Designing a minibinder against MraZ

The target is the transcriptional regulator MraZ from Alphaproteobacteria: MFLSTSHNKIDKKGRVSVPATYRNQLEIEGGSLILFQSLQFKCLEGTTVKRMKQYIDAIDDLDAMSNEASILRMMMADSFELKYDSEGRVVVPDKLLSFAKIKNTAVFMGIGRSFLIWSDVEYKNQYDKTQKILSKSGPPKLILKAKRSQVDD

The starting minibinder is: SDREFAIMFLQNDILELIEQIKESDDKGEKNFLRQRLKFAAMDLSDVAEKDLDDVEKKVEEELNQ

Predicted starting complex, target first:
Amino acid sequence: MFLSTSHNKIDKKGRVSVPATYRNQLEIEGGSLILFQSLQFKCLEGTTVKRMKQYIDAIDDLDAMSNEASILRMMMADSFELKYDSEGRVVVPDKLLSFAKIKNTAVFMGIGRSFLIWSDVEYKNQYDKTQKILSKSGPPKLILKAKRSQVDD
Amino acid sequence: SDREFAIMFLQNDILELIEQIKESDDKGEKNFLRQRLKFAAMDLSDVAEKDLDDVEKKVEEELNQ
């Protein structure tokens, strides 16, 4: 799975290192990275071919004439399959950088079967939002923690 | 930890999706949001190291409140 957060420099050509642990997971799943615009956040989503096929299958379950199916087809049409070089870098297309407002720093955030890539500003906004909800509301209604994350005396 | 933050992020995402489903009057929009909810539950199951059936049951409980 994709886990951990990494703040990586991105150059003016859109070249950025993919975290080594993410590359290990991608190699297990065939070595290709698929990158596209997030439908829910102002960020990019990166995933495997396997996960992308699951998204395609979900489109087939929708009404083909619905607005939602059209939105998902446009997301698929604007997706990019990237291969990292021998140094573990990819070139992120300008269309995706512009959408996510990524300039000098790309923040890779692992979320299980996929990962997100944020600008530093948008990552900070999301981080502050998540922390504010926790401090205001207490434990969330869905309290699903890893067994080894419990605090001992 | 990065795992604990990912769990909190995913739980918040799931709760927001649930609220959007409850607020929607459109069947197509509800179907779309339910697909997103299914994928978020899969991610949470892996990151939290919980059985997917248990996560999905908890999600359905929140939907039905």
């Amino acid at each position: 799975m994709f886990l951990s957060t990494s703040h990586n420099k991105i150059d003016k050509k859109g070249r950025v290192s993919v975290p080594a642990t993410y590359r290990n997971q991608l190699e297990i799943e065939g070595g290709s990275l698929i990158l596209f615009q997030s439908l829910q956040f102002k960020c990019l989503e990166g995933t495997t071919v396997k996960r992308m096929k699951q998204y395609i299958d979900a489109i087939d379950d929708l009404d083909a004439m619905s607005n939602e199916a059209s939105i998902l087809r446009m997301m698929m049409a604007d997706s990019f399959e990237l291969k990292y070089d021998s140094e573990g870098r990819v070139v992120v297309p300008d269309k995706l950088l512009s959408f996510a407002k990524i300039k000098n720093t790309a923040v890779f955030m692992g979320i299980g079967r996929s990962f997100l890539i944020w600008s530093d500003v948008e990552y900070k906004n999301q981080y502050d939002k998540t922390q504010k909800i926790l401090s205001k509301s207490g434990p969330p209604k869905l309290i699903l923690k890893a067994k080894r994350s419990q605090v001992d005396d | 930890s990065d795992r604990e933050f990912a769990i909190m992020f995913l739980q918040n995402d799931i709760l927001e999706l649930i609220e959007q489903i409850k607020e929607s009057d459109d069947k197509g929009e509800k179907n779309f949001l339910r697909q997103r909810l299914k994928f978020a539950a899969m991610d949470l199951s892996d990151v939290a190291e919980k059985d997917l059936d248990d996560v999905e049951k908890k999600v359905e409980e929140e939907l039905n409140q």

All structures and binding effects here are predicted by computer, not measured at the bench.

Is combining D43E, D46E and A48I in the binder's second helix harmful or helpful?

Result: Very harmful, the prediction says, so the starting sequence remains the working design. Both longer acids keep their salt bridges, to target Arg51 and Arg113 respectively, and Ile48 meets target Leu144. But Glu43 brings its negative charge near target Glu45, a possible source of repulsion.

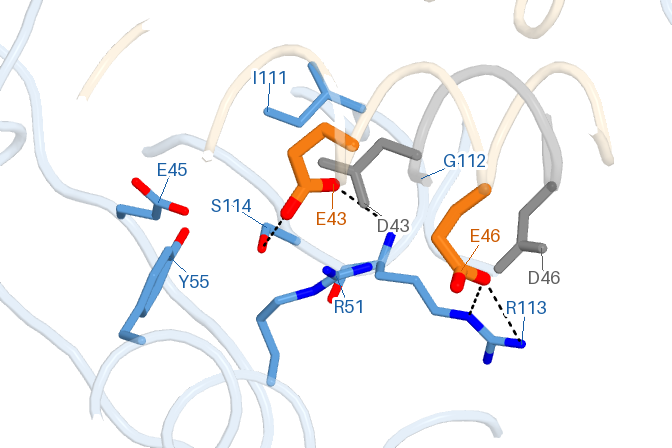
D43E and D46E near target Glu45, Arg51 and Arg113, with old side chains gray, new ones orange and target residues blue. Here and below, any dashes link polar atoms that lie close in one sampled model; only those that persist from model to model count as bonds in the text.

Is F32N, in the same helix, deleterious to binding?

Result: Yes, it is predicted to be. The phenylalanine ring lies against target Leu39, Glu68 and Leu72, whereas small, polar asparagine reaches only Glu68. Uncovering the leucines probably causes the loss.

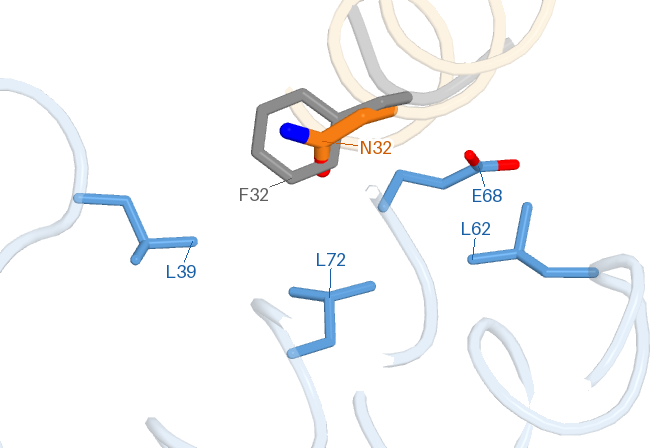
F32N beside target Leu39, Glu68 and Leu72.

Does the first-helix mutant L17Y show enhanced affinity over the working design?

Result: Yes, predicted affinity rises, and L17Y is kept. Leucine only grazes target Gln40, while tyrosine rests against it and forms a hydrogen bond. A ring with a polar tip seems to suit this amide neighbor.

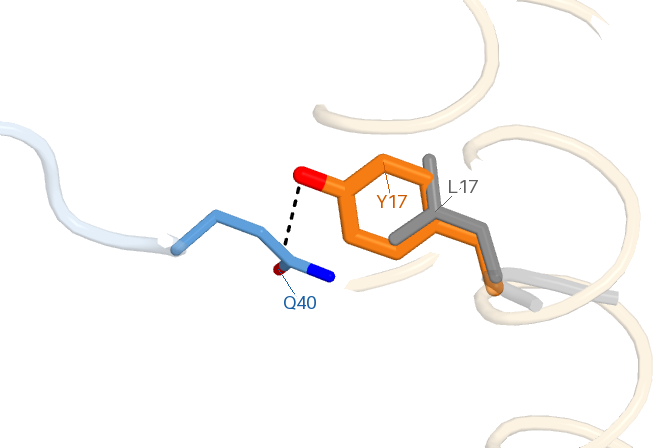
L17Y beside target Gln40.

Does K50V, in a binder loop, hurt or help?

Result: Neither, in the model, and it is not adopted. Lysine touches target Leu144 and Lys145, hydrogen-bonding to the latter's backbone. Valine instead meets target Leu142, perhaps an even trade.

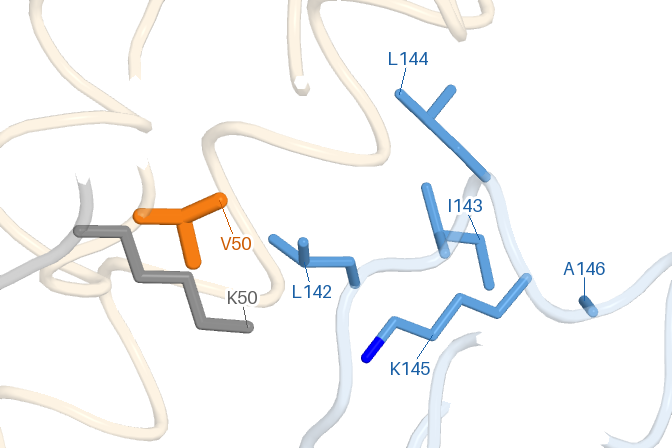
K50V near target Leu142, Leu144 and Lys145.

Are E16L and Y17L in the first helix, with V47L in the second, deleterious?

Result: Yes, modelled binding weakens. Leu47 gains closer contact with target Ile111, but the other leucines cannot keep the salt bridge to target Lys129 or the hydrogen bond to target Gln40. The binder also shifts, and no single substitution can be blamed.

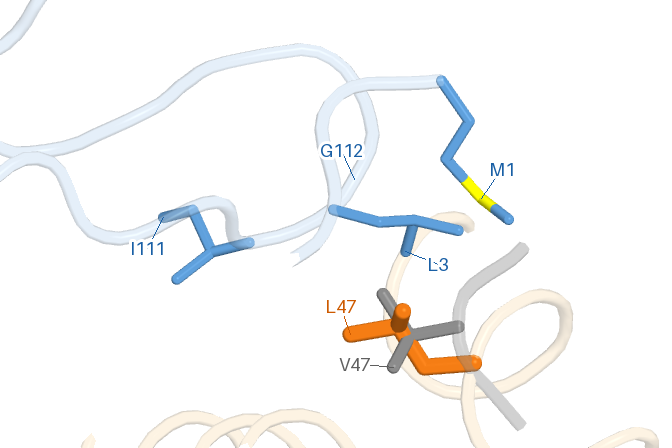
V47L near target Leu3 and Ile111.

Does F9Y, in the first helix, enhance affinity?

Result: No, predicted affinity falls sharply. Either ring sits among target Phe41, Met109, Ile111, Leu116 and Trp118, but the binder moves with tyrosine there. This oily pocket probably offers little to repay burying a hydroxyl.

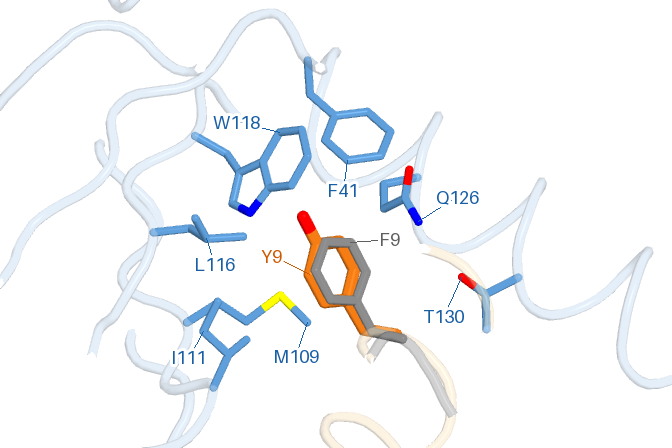
F9Y among target Phe41, Met109, Leu116 and Trp118.

Is nearby Q11S harmful or helpful?

Result: Very harmful, by the calculation. Both glutamine and the shorter serine touch target Pro140. Other binder residues lose contact with target Leu142 and Leu144, but the local contacts do not explain so large a drop.

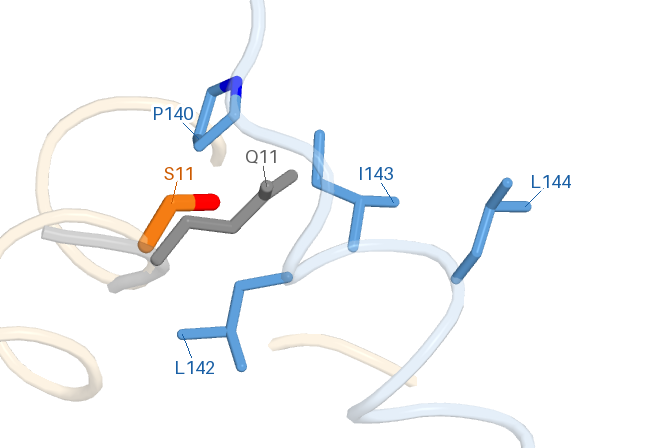
Q11S near target Pro140, Leu142 and Leu144.

Is the first-helix substitution I14V deleterious?

Result: No, it is predicted to be neutral, and Ile14 stays. Valine is one carbon smaller yet still reaches target Leu142, which may be all this position needs.

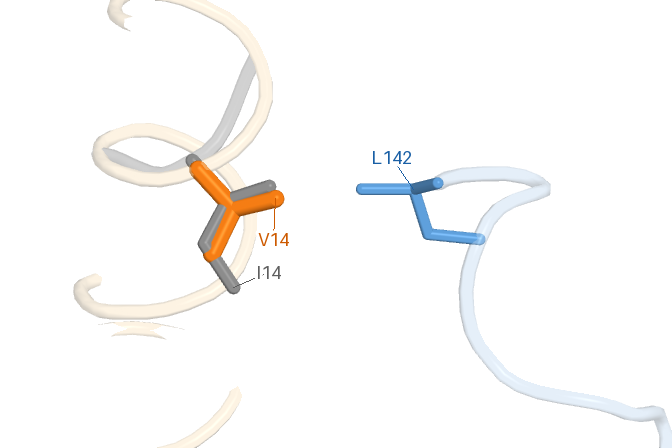
I14V beside target Leu142.

Does the second-helix mutant F39M bind more tightly?

Result: No, it is expected to bind more weakly. Methionine still touches target Arg51, Gln54 and Tyr55, but loses target Ala58 and a hydrogen bond from its own backbone to Arg51. A rigid ring may cover this target helix better than a flexible chain.

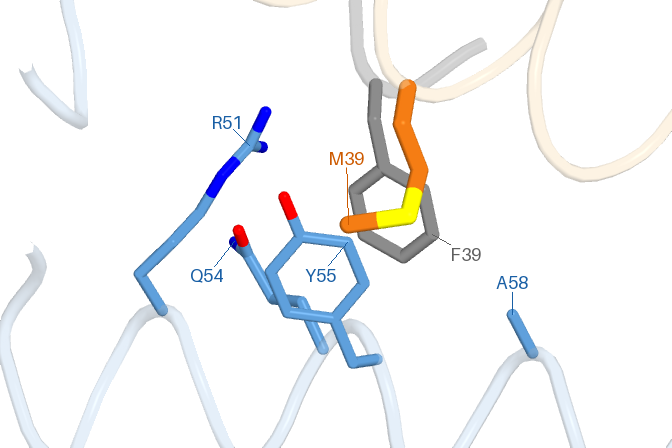
F39M against target Arg51, Gln54, Tyr55 and Ala58.

Is M8L in the first helix, with Q35V and D43N in the second, harmful or helpful?

Result: Helpful, the model suggests, and all three join the working design. Leu8 keeps methionine's contact with target Leu134 and adds target Thr130 and Pro140. Val35 gives up glutamine's hydrogen bond to the target Ala58 backbone and nestles against target Leu62 and Leu72.

Asn43 trades aspartate's salt bridge to target Arg51 and its bond to the target Arg113 backbone for hydrogen bonds to target Arg51 and Tyr55. A neutral amide may be more comfortable near target Glu45, though this mutant alone cannot divide the credit.

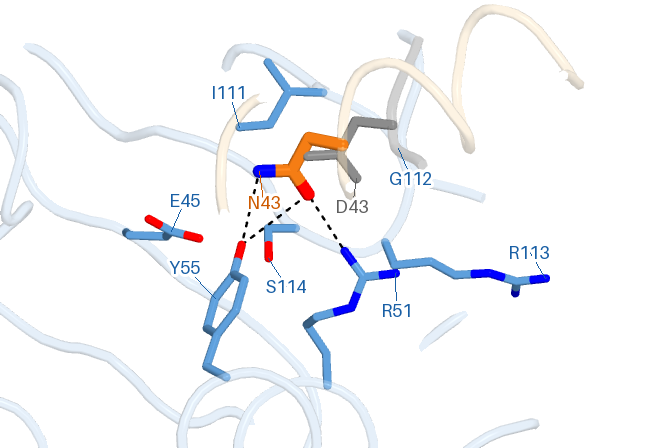
D43N near target Glu45, Arg51 and Tyr55.

Are N43M and A48H in the second helix, with E49W in the following loop, deleterious?

Result: Yes, predicted binding suffers badly. His48 gains hydrogen bonds to the target backbone at Leu144 and Lys145, and Trp49 settles against target Met1. Met43, however, loses the bonds to target Arg51 and Tyr55, a plausible but untested culprit.

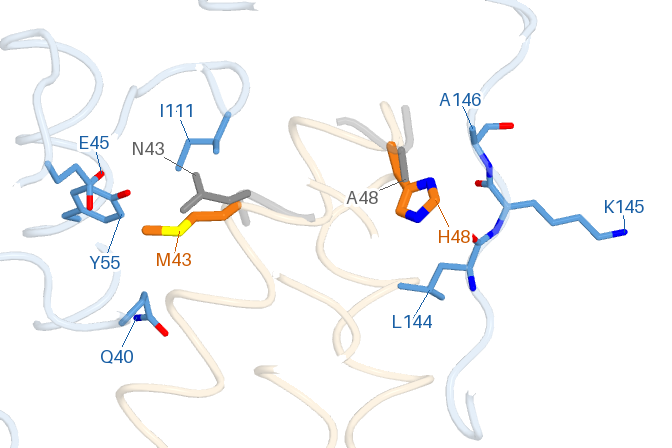
N43M and A48H near target Tyr55, Ile111, Leu144 and Lys145.

Does D2K, at the start of the first helix, enhance affinity?

Result: No, computed affinity is diminished. Lysine still touches target Ser4 but loses aspartate's hydrogen bond to the backbone of target Thr5, presumably because its side chain cannot act as an acceptor.

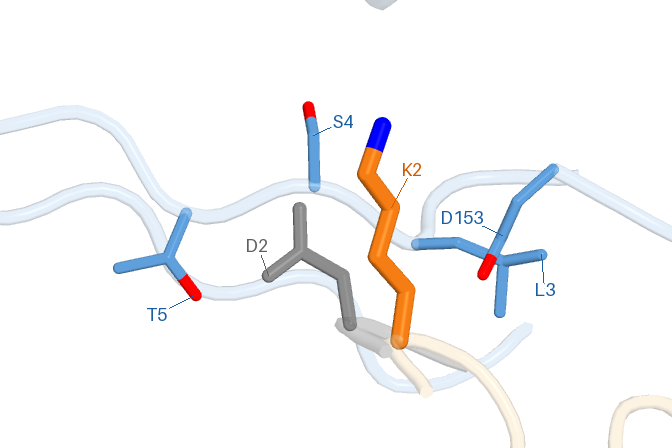
D2K beside target Ser4 and Thr5.

Does N12F, in the first helix, hurt or help?

Result: It is predicted to help, and it is carried forward. Asparagine touches only target Ile133, while phenylalanine spans target Thr130, Ile133, Leu134 and Pro140. Burying this largely nonpolar patch likely drives the gain.

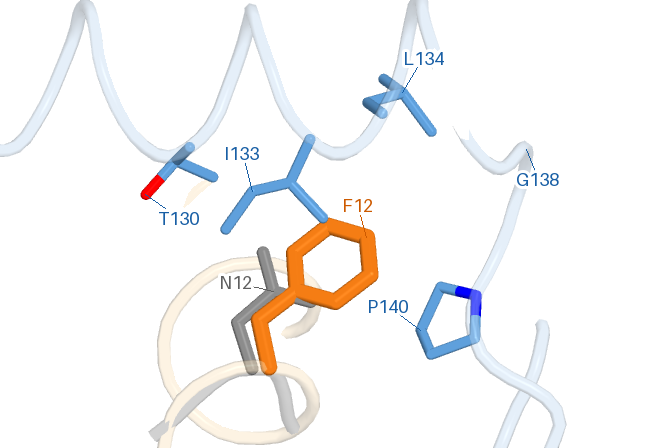
N12F against target Thr130, Ile133, Leu134 and Pro140.

Is F12L, at that same position, deleterious?

Result: Yes, modelled binding declines. Leucine keeps three of the ring's partners but misses target Leu134. Reach appears to matter here as well as hydrophobicity.

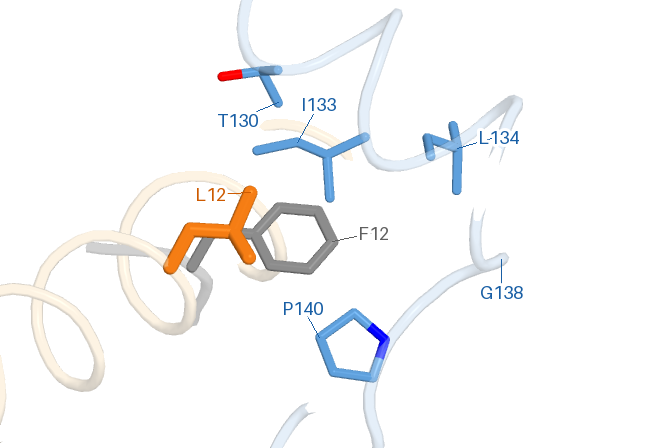
F12L near target Ile133, Leu134 and Pro140.

Does the first-helix mutant F5Y show enhanced affinity?

Result: No, predicted affinity is comparable, so Phe5 stays. Both rings contact target Met109, Tyr127 and Thr130. Tyrosine adds a hydrogen bond to that threonine, which may only repay the cost of taking its hydroxyl out of water.

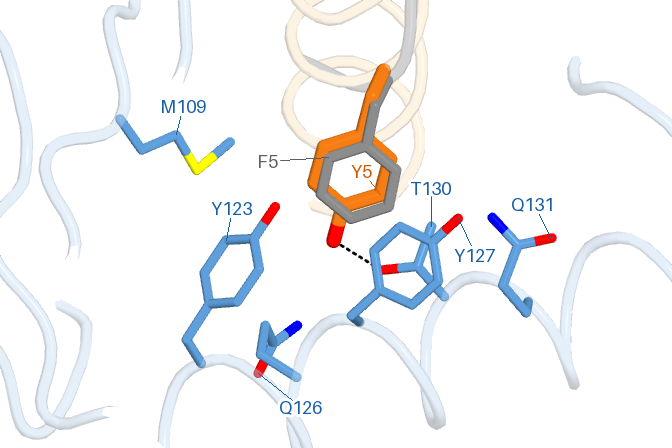
F5Y among target Met109, Tyr127 and Thr130.

Is R36F, in the second helix, harmful or helpful?

Result: Neither, according to the prediction, and Arg36 remains. Arginine hydrogen-bonds to the backbone of target Leu39 and touches target Gln40. Phenylalanine lies against both and bonds to that glutamine through its own backbone, seemingly a fair exchange.

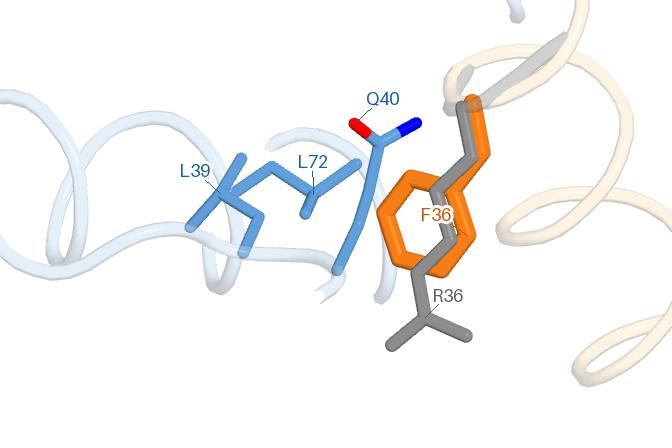
R36F beside target Leu39 and Gln40.

Is the mutant with V47A in the second helix, E49G in the loop and K58Q in the third helix deleterious?

Result: Yes, weaker binding is predicted. Alanine largely loses valine's hold on target Ile111, glycine gives up glutamate's contacts with target Met1 and Lys147, and glutamine only brushes target Leu142, where lysine rests. Any of these could contribute.

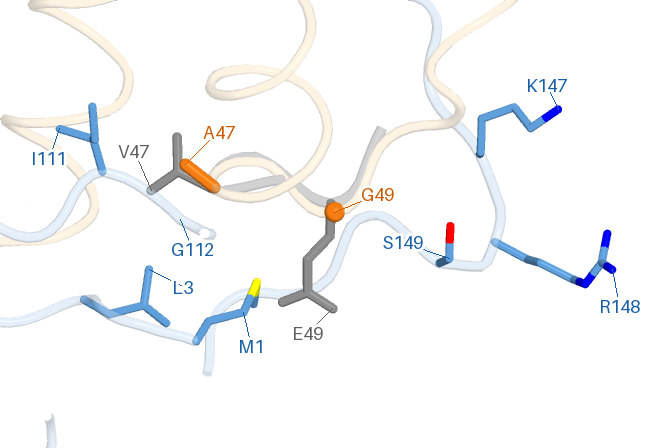
V47A and E49G near target Met1, Ile111 and Lys147.

Do E49G and K58Q enhance affinity when joined instead by first-helix L15E?

Result: No, computed affinity is comparable, and none is kept. Glu15 retains leucine's contact with target Leu142 and hydrogen-bonds to the target backbone there and at Lys141. Gln58 now bonds to the backbone of target Ile143. The comparison points to V47A as the previous mutant's problem, unless Glu15 is offsetting a cost of the shared pair.

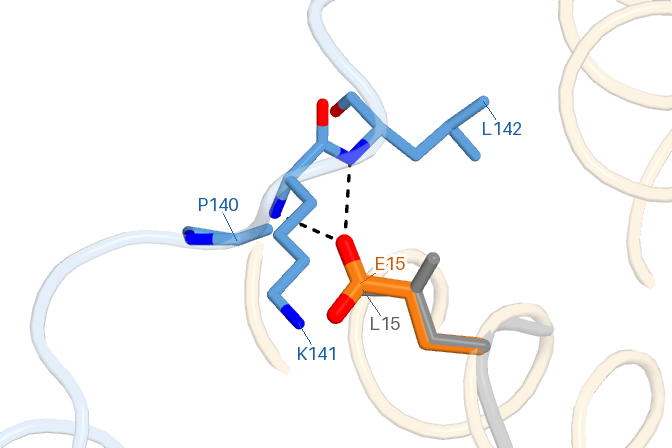
L15E beside target Pro140, Lys141 and Leu142.

Is V35Q, restoring the original second-helix residue, harmful or helpful?

Result: Very harmful, the model indicates. Glutamine contacts target Glu68 in place of target Leu62 and Leu72. This reversal suggests that valine's nonpolar fit contributes to the earlier three-substitution gain.

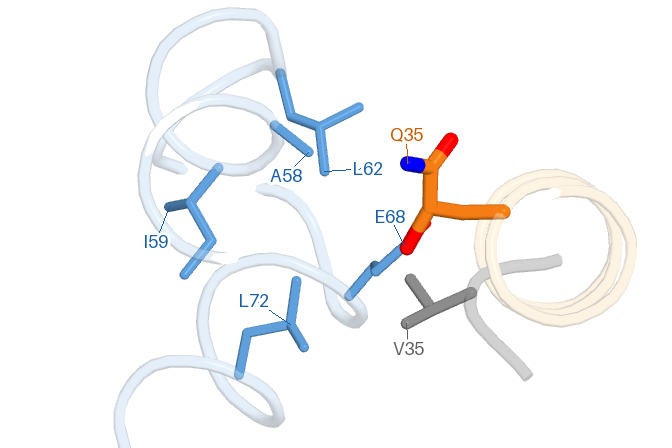
V35Q near target Leu62, Glu68 and Leu72.

The best design overall carries M8L, N12F, L17Y, Q35V and D43N. It is predicted to bind far better than the start, with a confidently modelled interface: SDREFAILFLQFDILEYIEQIKESDDKGEKNFLRVRLKFAAMNLSDVAEKDLDDVEKKVEEELNQ

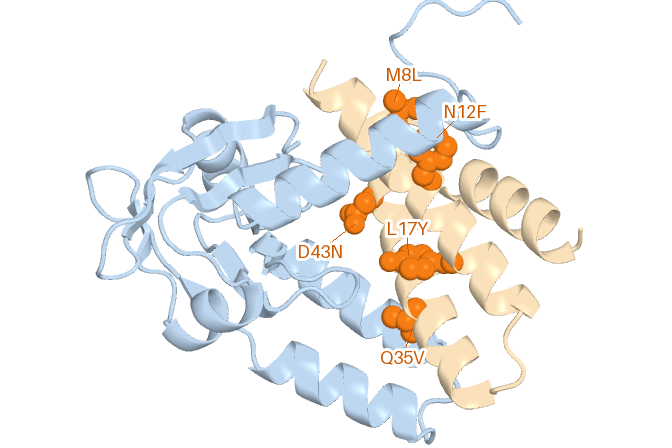
The final complex, with MraZ pale blue, the binder pale orange and the side chains from M8L, N12F, L17Y, Q35V and D43N as orange spheres.

Against MraZ, the predictions favor well-fitted nonpolar side chains along two binder helices. On the first, Phe9 fills the pocket around target Met109 and Trp118, Leu8 and Phe12 cover the patch around target Leu134, and position 5 accepts phenylalanine or tyrosine. On the second, Phe32 and Val35 share target Leu72, Phe39 lies against target Tyr55, and Val47 probably helps by reaching target Ile111.

The favored polar residues have specific partners: Asp2 with the target Thr5 backbone, Gln11 with the target loop around Pro140, Tyr17 with target Gln40 and, less certainly, Asn43 with target Arg51 and Tyr55. The predictions discourage a hydroxyl on binder Phe9, giving up the rings at 12, 32 or 39, glutamine at 35, serine at 11, lysine at 2 and possibly a longer acid at 43. An extra hydrogen bond does not by itself promise a better design.